Substitutions in a minibinder against a phosphoribulokinase/uridine kinase domain protein

Target sequence: MPTTTPADLAPLIKRILAISPQGRRTLVALSGAPASGKSTLAQQLTTAINAQHPCAALVPMDGFHLDNAILQQRGLQSRKGAPETFDASGFLHLIQRLATEPEVFVPLFDRNRDIAIAGAARIGPEHSILIVEGNYLLLDEQPWSQLRSYWDLSIRLDVPLAILEARLIERWRDQGLAEPAARQRALGNDIPNARRIIQQALPADLTL

Starting binder, 70 residues: QDEDSPDEVLILYAYARFRIQESGGNTREALEAAIAFIAERAEKHGQKSPRKRREYEALLETLRERLEEQ

Backbone model:
Amino acid sequence: MPTTTPADLAPLIKRILAISPQGRRTLVALSGAPASGKSTLAQQLTTAINAQHPCAALVPMDGFHLDNAILQQRGLQSRKGAPETFDASGFLHLIQRLATEPEVFVPLFDRNRDIAIAGAARIGPEHSILIVEGNYLLLDEQPWSQLRSYWDLSIRLDVPLAILEARLIERWRDQGLAEPAARQRALGNDIPNARRIIQQALPADLTL
Amino acid sequence: QDEDSPDEVLILYAYARFRIQESGGNTREALEAAIAFIAERAEKHGQKSPRKRREYEALLETLRERLEEQ
Repeated sequence: MPTTTPADLAPLIKRILAISPQGRRTLVALSGAPASGKSTLAQQLTTAINAQHPCAALVPMDGFHLDNAILQQRGLQSRKGAPETFDASGFLHLIQRLATEPEVFVPLFDRNRDIAIAGAARIGPEHSILIVEGNYLLLDEQPWSQLRSYWDLSIRLDVPLAILEARLIERWRDQGLAEPAARQRALGNDIPNARRIIQQALPADLTL
Repeated sequence: QDEDSPDEVLILYAYARFRIQESGGNTREALEAAIAFIAERAEKHGQKSPRKRREYEALLETLRERLEEQ
């Protein structure tokens, strides 16, 4: 494994390990806008916890993207990534199962093929800590708001919008779009999604 | 490998903010430590990436404004 800065994460890991609910998994929500670094931090936390106690697994929300065919039928393709373009009720049900069921299979999103893959990762009895990462884990809109009661610890990454905007434009350019098209994608969809997250934010235990 | 990750800036900022939060939030001492930590990284790494430099500068400005409000 490439080195991270494990000493930088140690106090947060200590807080997570201390939760230890009886008879169920610890569910840690790591939420943030697109391009906020949440996926990277979630992976680093999972890896660092597992280096001490091999009991953590990463559960990304993005496996619950509605398929492009459904989005096209609903006229939502240009809004892919917005709250209404996910199977939010299915994700809520998965979180309910993850709290107590000994073995659960979760979907993952394949960015290269732009599809969700069902049954792509296993959560087993050895995984007592789940790092759940996604954009809308603390969104004050139904049904997303029902997720809050399941989080043993909620973490929001609070990144200035200007930084997100620059990162999102560059992300689209890195995918091969010319500057005007990259700006259209970022400003027309990604930034409205980020504003919605900020404007409809539930309180988090940690705002980082 | 991941030391040059484009997300490094935001992860270091999150860590700094976590330490401020542990100190009761906005104490002068925690803010000064966070500013020093981020400034050192800005000097070390920001010169090689215009995006990283802009991001470090924006984050430092945010922290310095909070310090002035103390």

The target is a phosphoribulokinase/uridine kinase domain-containing protein from Pseudomonadota. The binder's first helix lies across target P11, L12, T40, L41, V159 and the strand residues L206 and L208. Its third helix covers target P160 and I163, and both helices reach target R167. All structures and binding effects here are computed, not measured. Each candidate adds substitutions to the reference, the best binder so far, which is initially the starting design.

1. Q: Binder E3 has no steady contact, while E55 rests on target I163 and forms a salt bridge with R167. What does E3L/E55F do? A: Predicted binding is far weaker, so the reference stays. L3 finds no partner, and F55 lies against the same target residues without the salt bridge. An uncharged ring may suit the surroundings of target R167 less well than an acid.

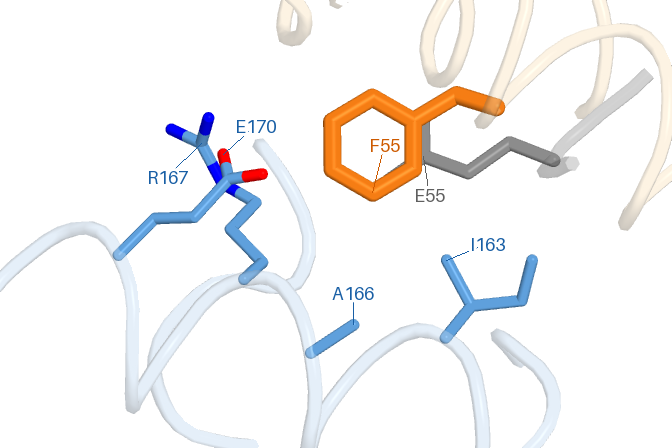
E55F near target I163, R167 and E170, with the old side chain gray, the new one orange and target residues blue. Here and below, any dashes link polar atoms that lie close in one sampled model; some don't hold up in repeat predictions, and the text doesn't count them.

2. Q: Binder D7 hydrogen-bonds to target T40 and, like E55, pairs with R167; binder Y15 touches target D8. How does D7Q/Y15R/E55Q fare? A: It ranks far worse and is dropped. No reliable pose emerges. Neutralizing both acids beside target R167 is a plausible cause, though Y15R may contribute.

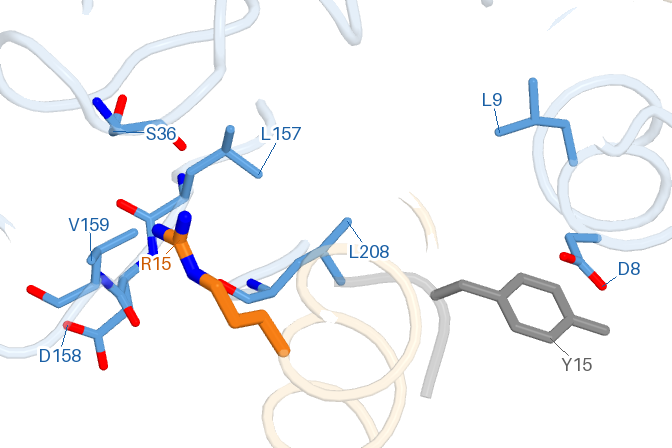
Y15R, laid onto the reference pose, with target D8 and L9 among the residues drawn.

3. Q: Binder P6 makes a backbone hydrogen bond to target R167, A14 grazes target L157 and L208, and E22 grazes target P11. What about P6E/A14V/E22K? A: Predicted binding is about unchanged, and the reference stays. E6 keeps the backbone bond and K22 remains marginal. V14 reaches target L41, L157 and L208, but this added hydrophobic contact brings no net gain.

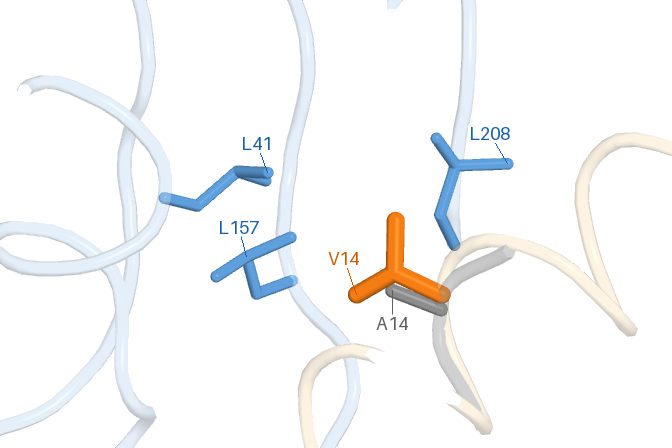
A14V with target L41, L157 and L208.

4. Q: Binder F18 sits among target P11, L12, L206 and L208; binder E22 and F37 only brush target P11 and D8, respectively. What follows from F18M/E22D/F37I? A: This is a poorer predicted binder and is set aside. M18 keeps only target L12 and L208, D22 meets P11, and I37 has no steady partner. Flexible methionine may fit this patch less well, but its effect is not isolated.

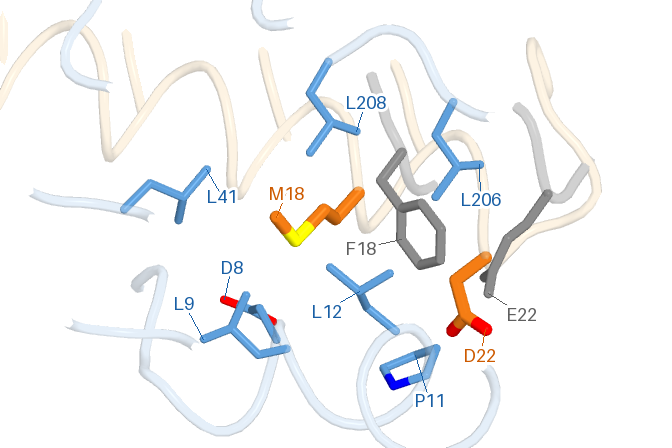
F18M and E22D with target P11, L12, L206 and L208.

5. Q: Binder Q1 and D2 make no lasting contact, and I11 lies on target T40 and L41. How does Q1R/D2V/I11Q compare? A: It is computed to be unfavorable and is not kept. R1 stays free and V2 skims target R171. Q11 trades its packing for a hydrogen bond to target Q44, probably a poor exchange for nonpolar cover over L41.

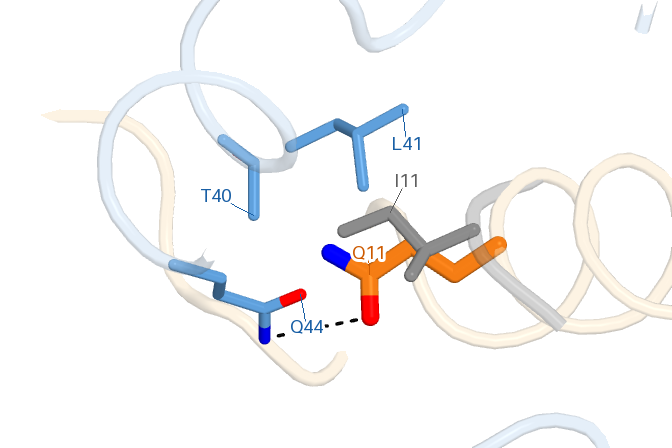
I11Q with target T40, L41 and Q44.

6. Q: Binder R19, in the first helix, has no steady partner, while L59 covers target P160 and I163. What happens with R19P/L59M? A: The pair is predicted to diminish binding greatly and is discarded. The model cannot place the binder with confidence. Proline lacks the backbone NH that a helix needs, so it may distort the main binding helix; L59M cannot be judged separately.

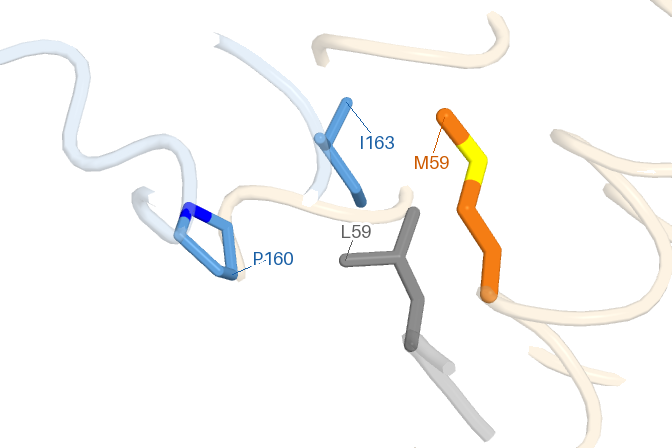
L59M with target P160 and I163.

7. Q: Binder Q1 is free, while R17 touches target L208 and holds D158 through a salt bridge and a bond to its backbone. Where does Q1M/R17Y land? A: It ranks far worse, with no dependable pose, and the reference stands. Position 17 is the likelier cause, perhaps because a rigid ring fits badly against the target's strands.

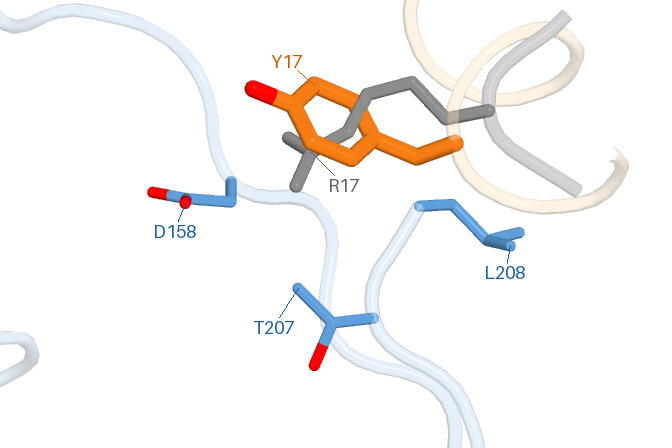
R17Y with target D158, T207 and L208.

8. Q: Binder E8 has no regular contact, and Q21 rests on target L206. What is the effect of E8Q/Q21E? A: Predicted binding is stronger, and this becomes the reference. Q8 touches target T3, and E21 stays on L206. Elsewhere, binder Y15 reaches target P11 and binder R66 pairs with target D158. The gain may come from these small adjustments, and neither substitution can claim it alone.

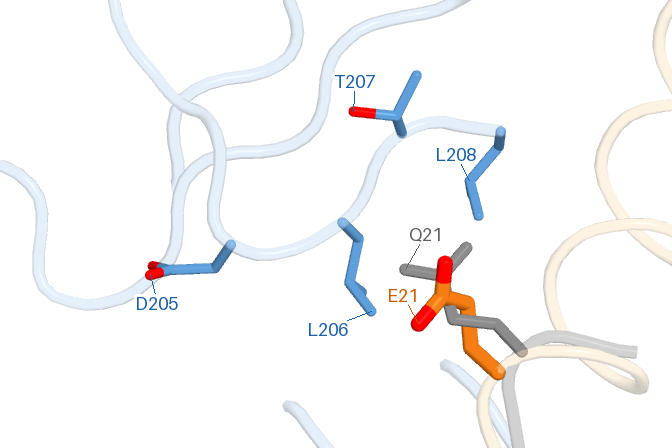
Q21E with target D205, L206, T207 and L208.

9. Q: Binder L10 nestles against target S36, V159 and R167. Binder R51 pairs with target E170 close to the like-charged R167, which binder E55 bridges. What of L10N/R51A/E55Y? A: It is a much poorer predicted binder and is dropped. No convincing complex forms in the model. Losing a central hydrophobic side chain along with the salt bridges probably removes too much support.

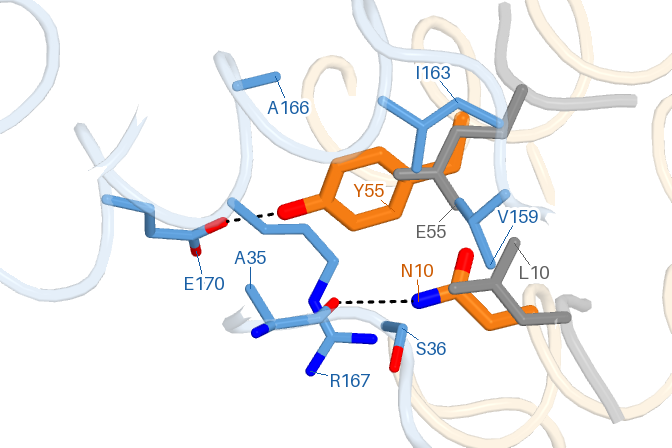
L10N and E55Y with target S36, V159, I163, R167 and E170.

10. Q: Near the start of the first helix, binder D4 grazes target T3 and S5 has no steady contact. What does D4A/S5Y do? A: It ranks far worse and is not kept. The pose is uncertain, and the sparse earlier contacts do not explain why. Serine and aspartate often stabilize the start of a helix, so the cause may lie within the binder.

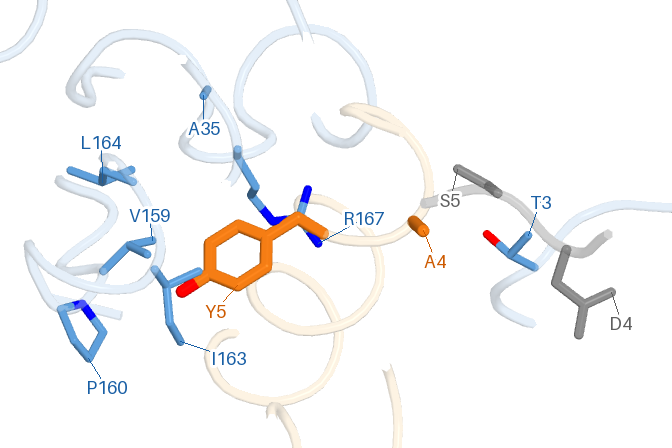
S5Y and D4A, laid onto the reference pose, with target T3, I163 and R167 among the residues drawn.

11. Q: Binder A14 now touches target L208, E22 skims target P11, and E55 still meets target I163 and R167. How does A14M/E22I/E55Y fare? A: It is computed to be strongly unfavorable, so the reference holds. M14 reaches target L157, V159 and L208, I22 meets P11, and Y55 hydrogen-bonds to R167. The pose shifts, and binder L59 leaves target P160. Added bulk at 14 or 55 may displace the helices.

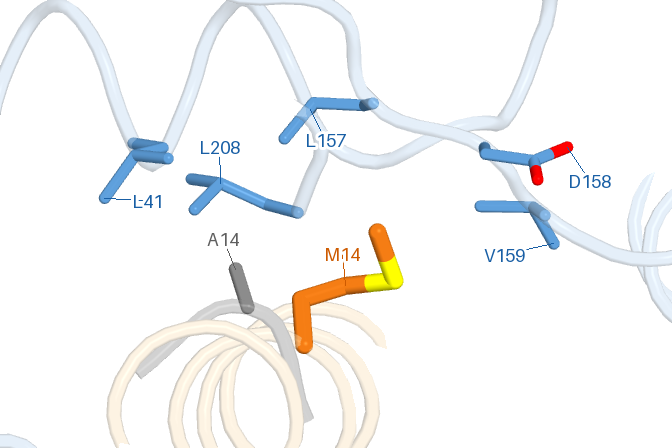
A14M with target L157, V159 and L208.

12. Q: Binder D4 grazes target T3. R17 pairs with target D158, bonds to the T207 backbone and touches L208, while A58 meets target I163. What comes of D4A/R17N/A58I? A: The set is predicted to boost binding and becomes the reference. A4 still grazes target T3, and N17 keeps only L208. I58 covers target P160 and I163, binder L10 also reaches I163, and binder E22 pairs with target R15. Better hydrophobic packing may outweigh the loss of the salt bridges from binder R17 and R66 to target D158. Since D4A is tolerated here, S5Y is the likelier problem in candidate 10.

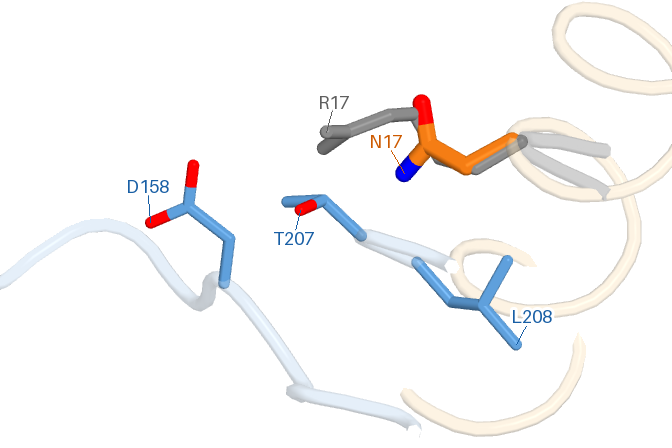
R17N with target D158, T207 and L208.

13. Q: Binder E22 pairs with target R15, and E55 with target R167 while touching I163. What does E22M/E55D change? A: It ranks about level, and the reference stays. M22 rests on target P11, and the shorter D55 keeps I163 but loses its salt bridge. Binder R51 gains one with target D174, which may compensate. The bridge from position 55 thus seems dispensable, although its negative charge may still matter.

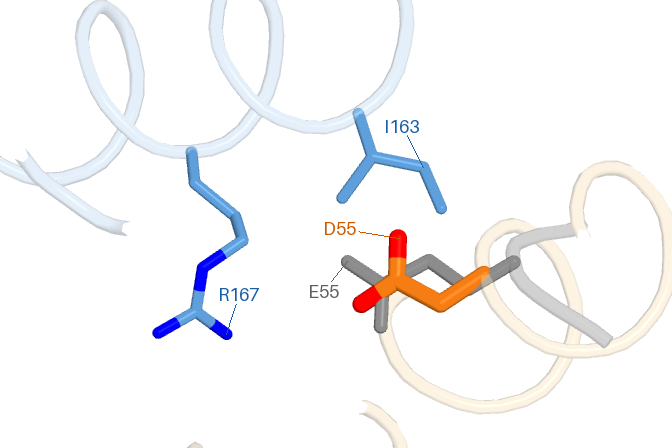
E55D with target I163 and R167.

14. Q: Binder L10 contacts target S36, V159, I163 and R167; E21 lies on target L206, and R51 pairs with target E170. What about L10M/E21H/R51V? A: Predicted binding is weaker, and the candidate is dropped. H21 keeps target L206, but M10 retains only V159 and I163, and V51 has no steady partner. Looser packing at 10 and the lost ion pair are both plausible causes.

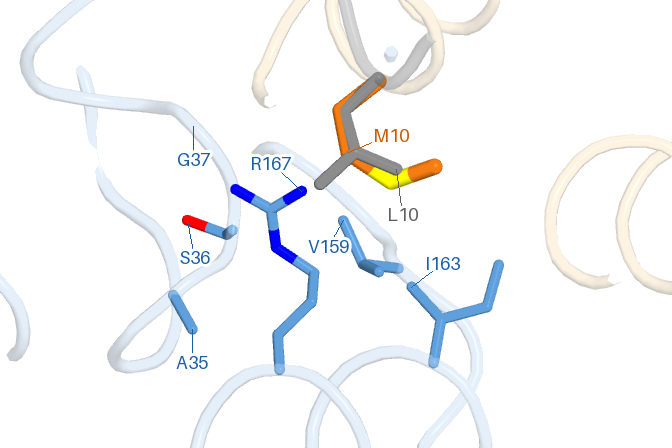
L10M with target S36, V159, I163 and R167.

15. Q: Binder P6 bonds through its backbone to target R167, D7 engages target G37, T40 and R167, and Y15 touches target D8 and P11. How does P6Q/D7W/Y15K compare? A: Predicted binding is much the same, so the reference remains. Q6 keeps the backbone bond and K15 touches target A7. W7 spreads over target A35, G37, T40 and R167, and this broad packing may make up for the aspartate's polar bonds.

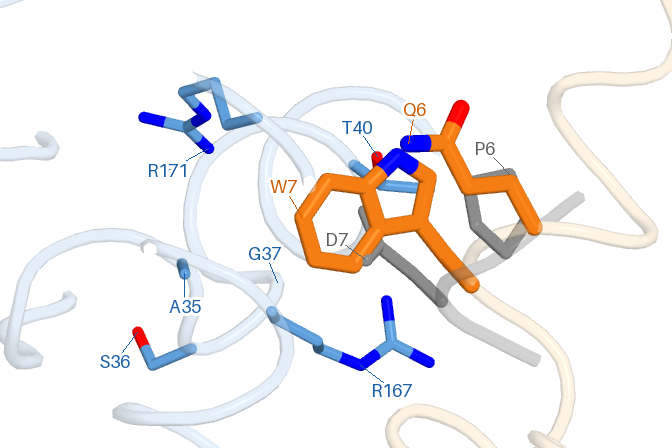
D7W and P6Q with target A35, G37, T40 and R167.

16. Q: Binder D7 hydrogen-bonds to target T40 and pairs with R167, while I58 covers target P160 and I163. What happens with D7R/I58M? A: This is a poorer predicted binder and is set aside. R7 merely touches target T40, and M58 exchanges P160 for A162 while keeping I163. A positive charge near target R167 is probably unwelcome, and the altered packing at 58 may add to the cost.

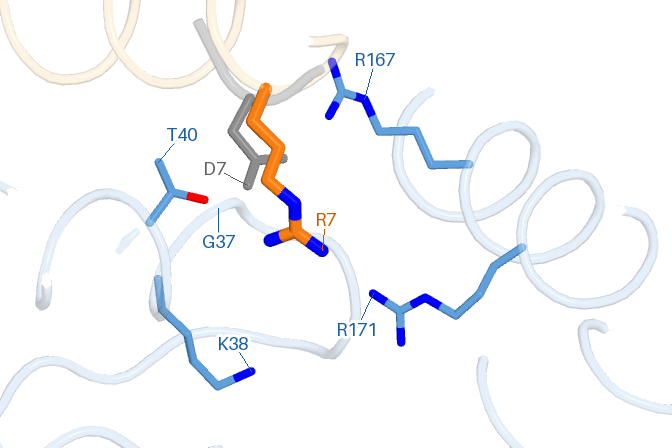
D7R with target T40, R167 and R171.

17. Q: Binder P6 has its backbone bond to target R167, F18 contacts target P11, L12, L206 and L208, and R41 grazes target D8. What does P6L/F18L/R41K do? A: It is computed to be favorable and becomes the reference. L6 keeps the bond and adds packing against target R167, while L18 touches only L208 and K41 has no steady partner. Binder E3 pairs with target R171, and binder Y15 gains target T4 and L9. These gains may offset the reduced contact at 18, so lost contact alone need not explain candidate 4.

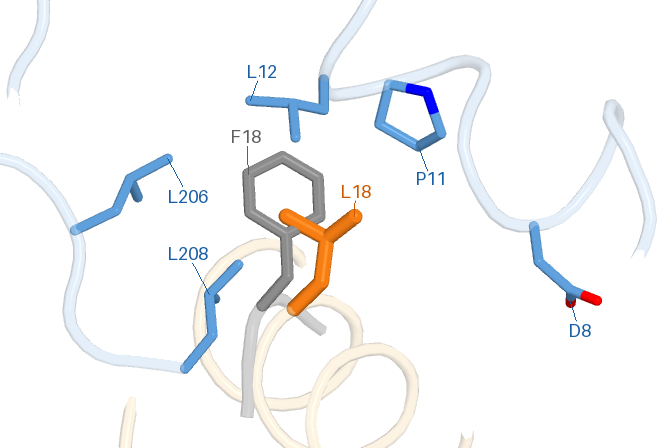
F18L with target P11, L12, L206 and L208.

The best design overall is candidate 17, carrying D4A/P6L/E8Q/R17N/F18L/Q21E/R41K/A58I. It ranks far better than the start, and its predicted interface is confident.

Final sequence: QDEASLDQVLILYAYANLRIEESGGNTREALEAAIAFIAEKAEKHGQKSPRKRREYEILLETLRERLEEQ

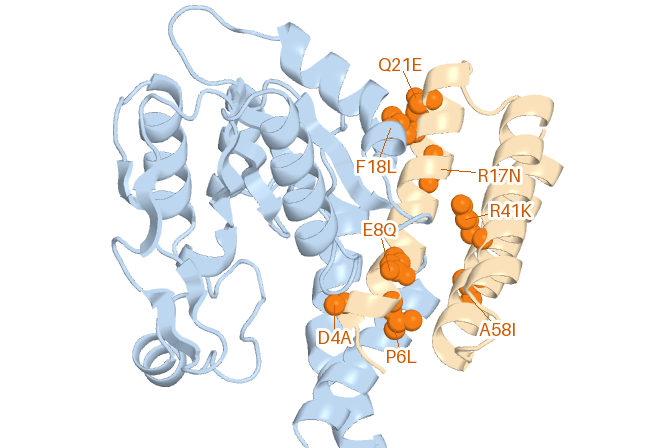
The final complex, with the target pale blue, the binder pale orange and side chains that differ from the start as orange spheres.

What does this target want from a binder? The predictions favor a hydrophobic center: binder L10 against target V159 and I163, I11 against target T40 and L41, and I58 and L59 over target P160 and I163. Beside target L208, they favor a small residue at binder position 14 and a nonpolar one at 18, where leucine suffices. Asparagine serves at 17 without a salt bridge to target D158.

Around target R167, they favor an acid at binder position 55 and aspartate at 7, although tryptophan at 7 is tolerated. Binder L6 adds packing there, and at the edge binder E3 pairs with target R171 and R51 lies against target E170.

The predictions argue against polar replacements at binder positions 10 and 11, arginine at 7, aromatic rings at 5, 17 and 55, and proline in the middle of the first helix. Because the substitutions always come in groups, each of these preferences remains an inference.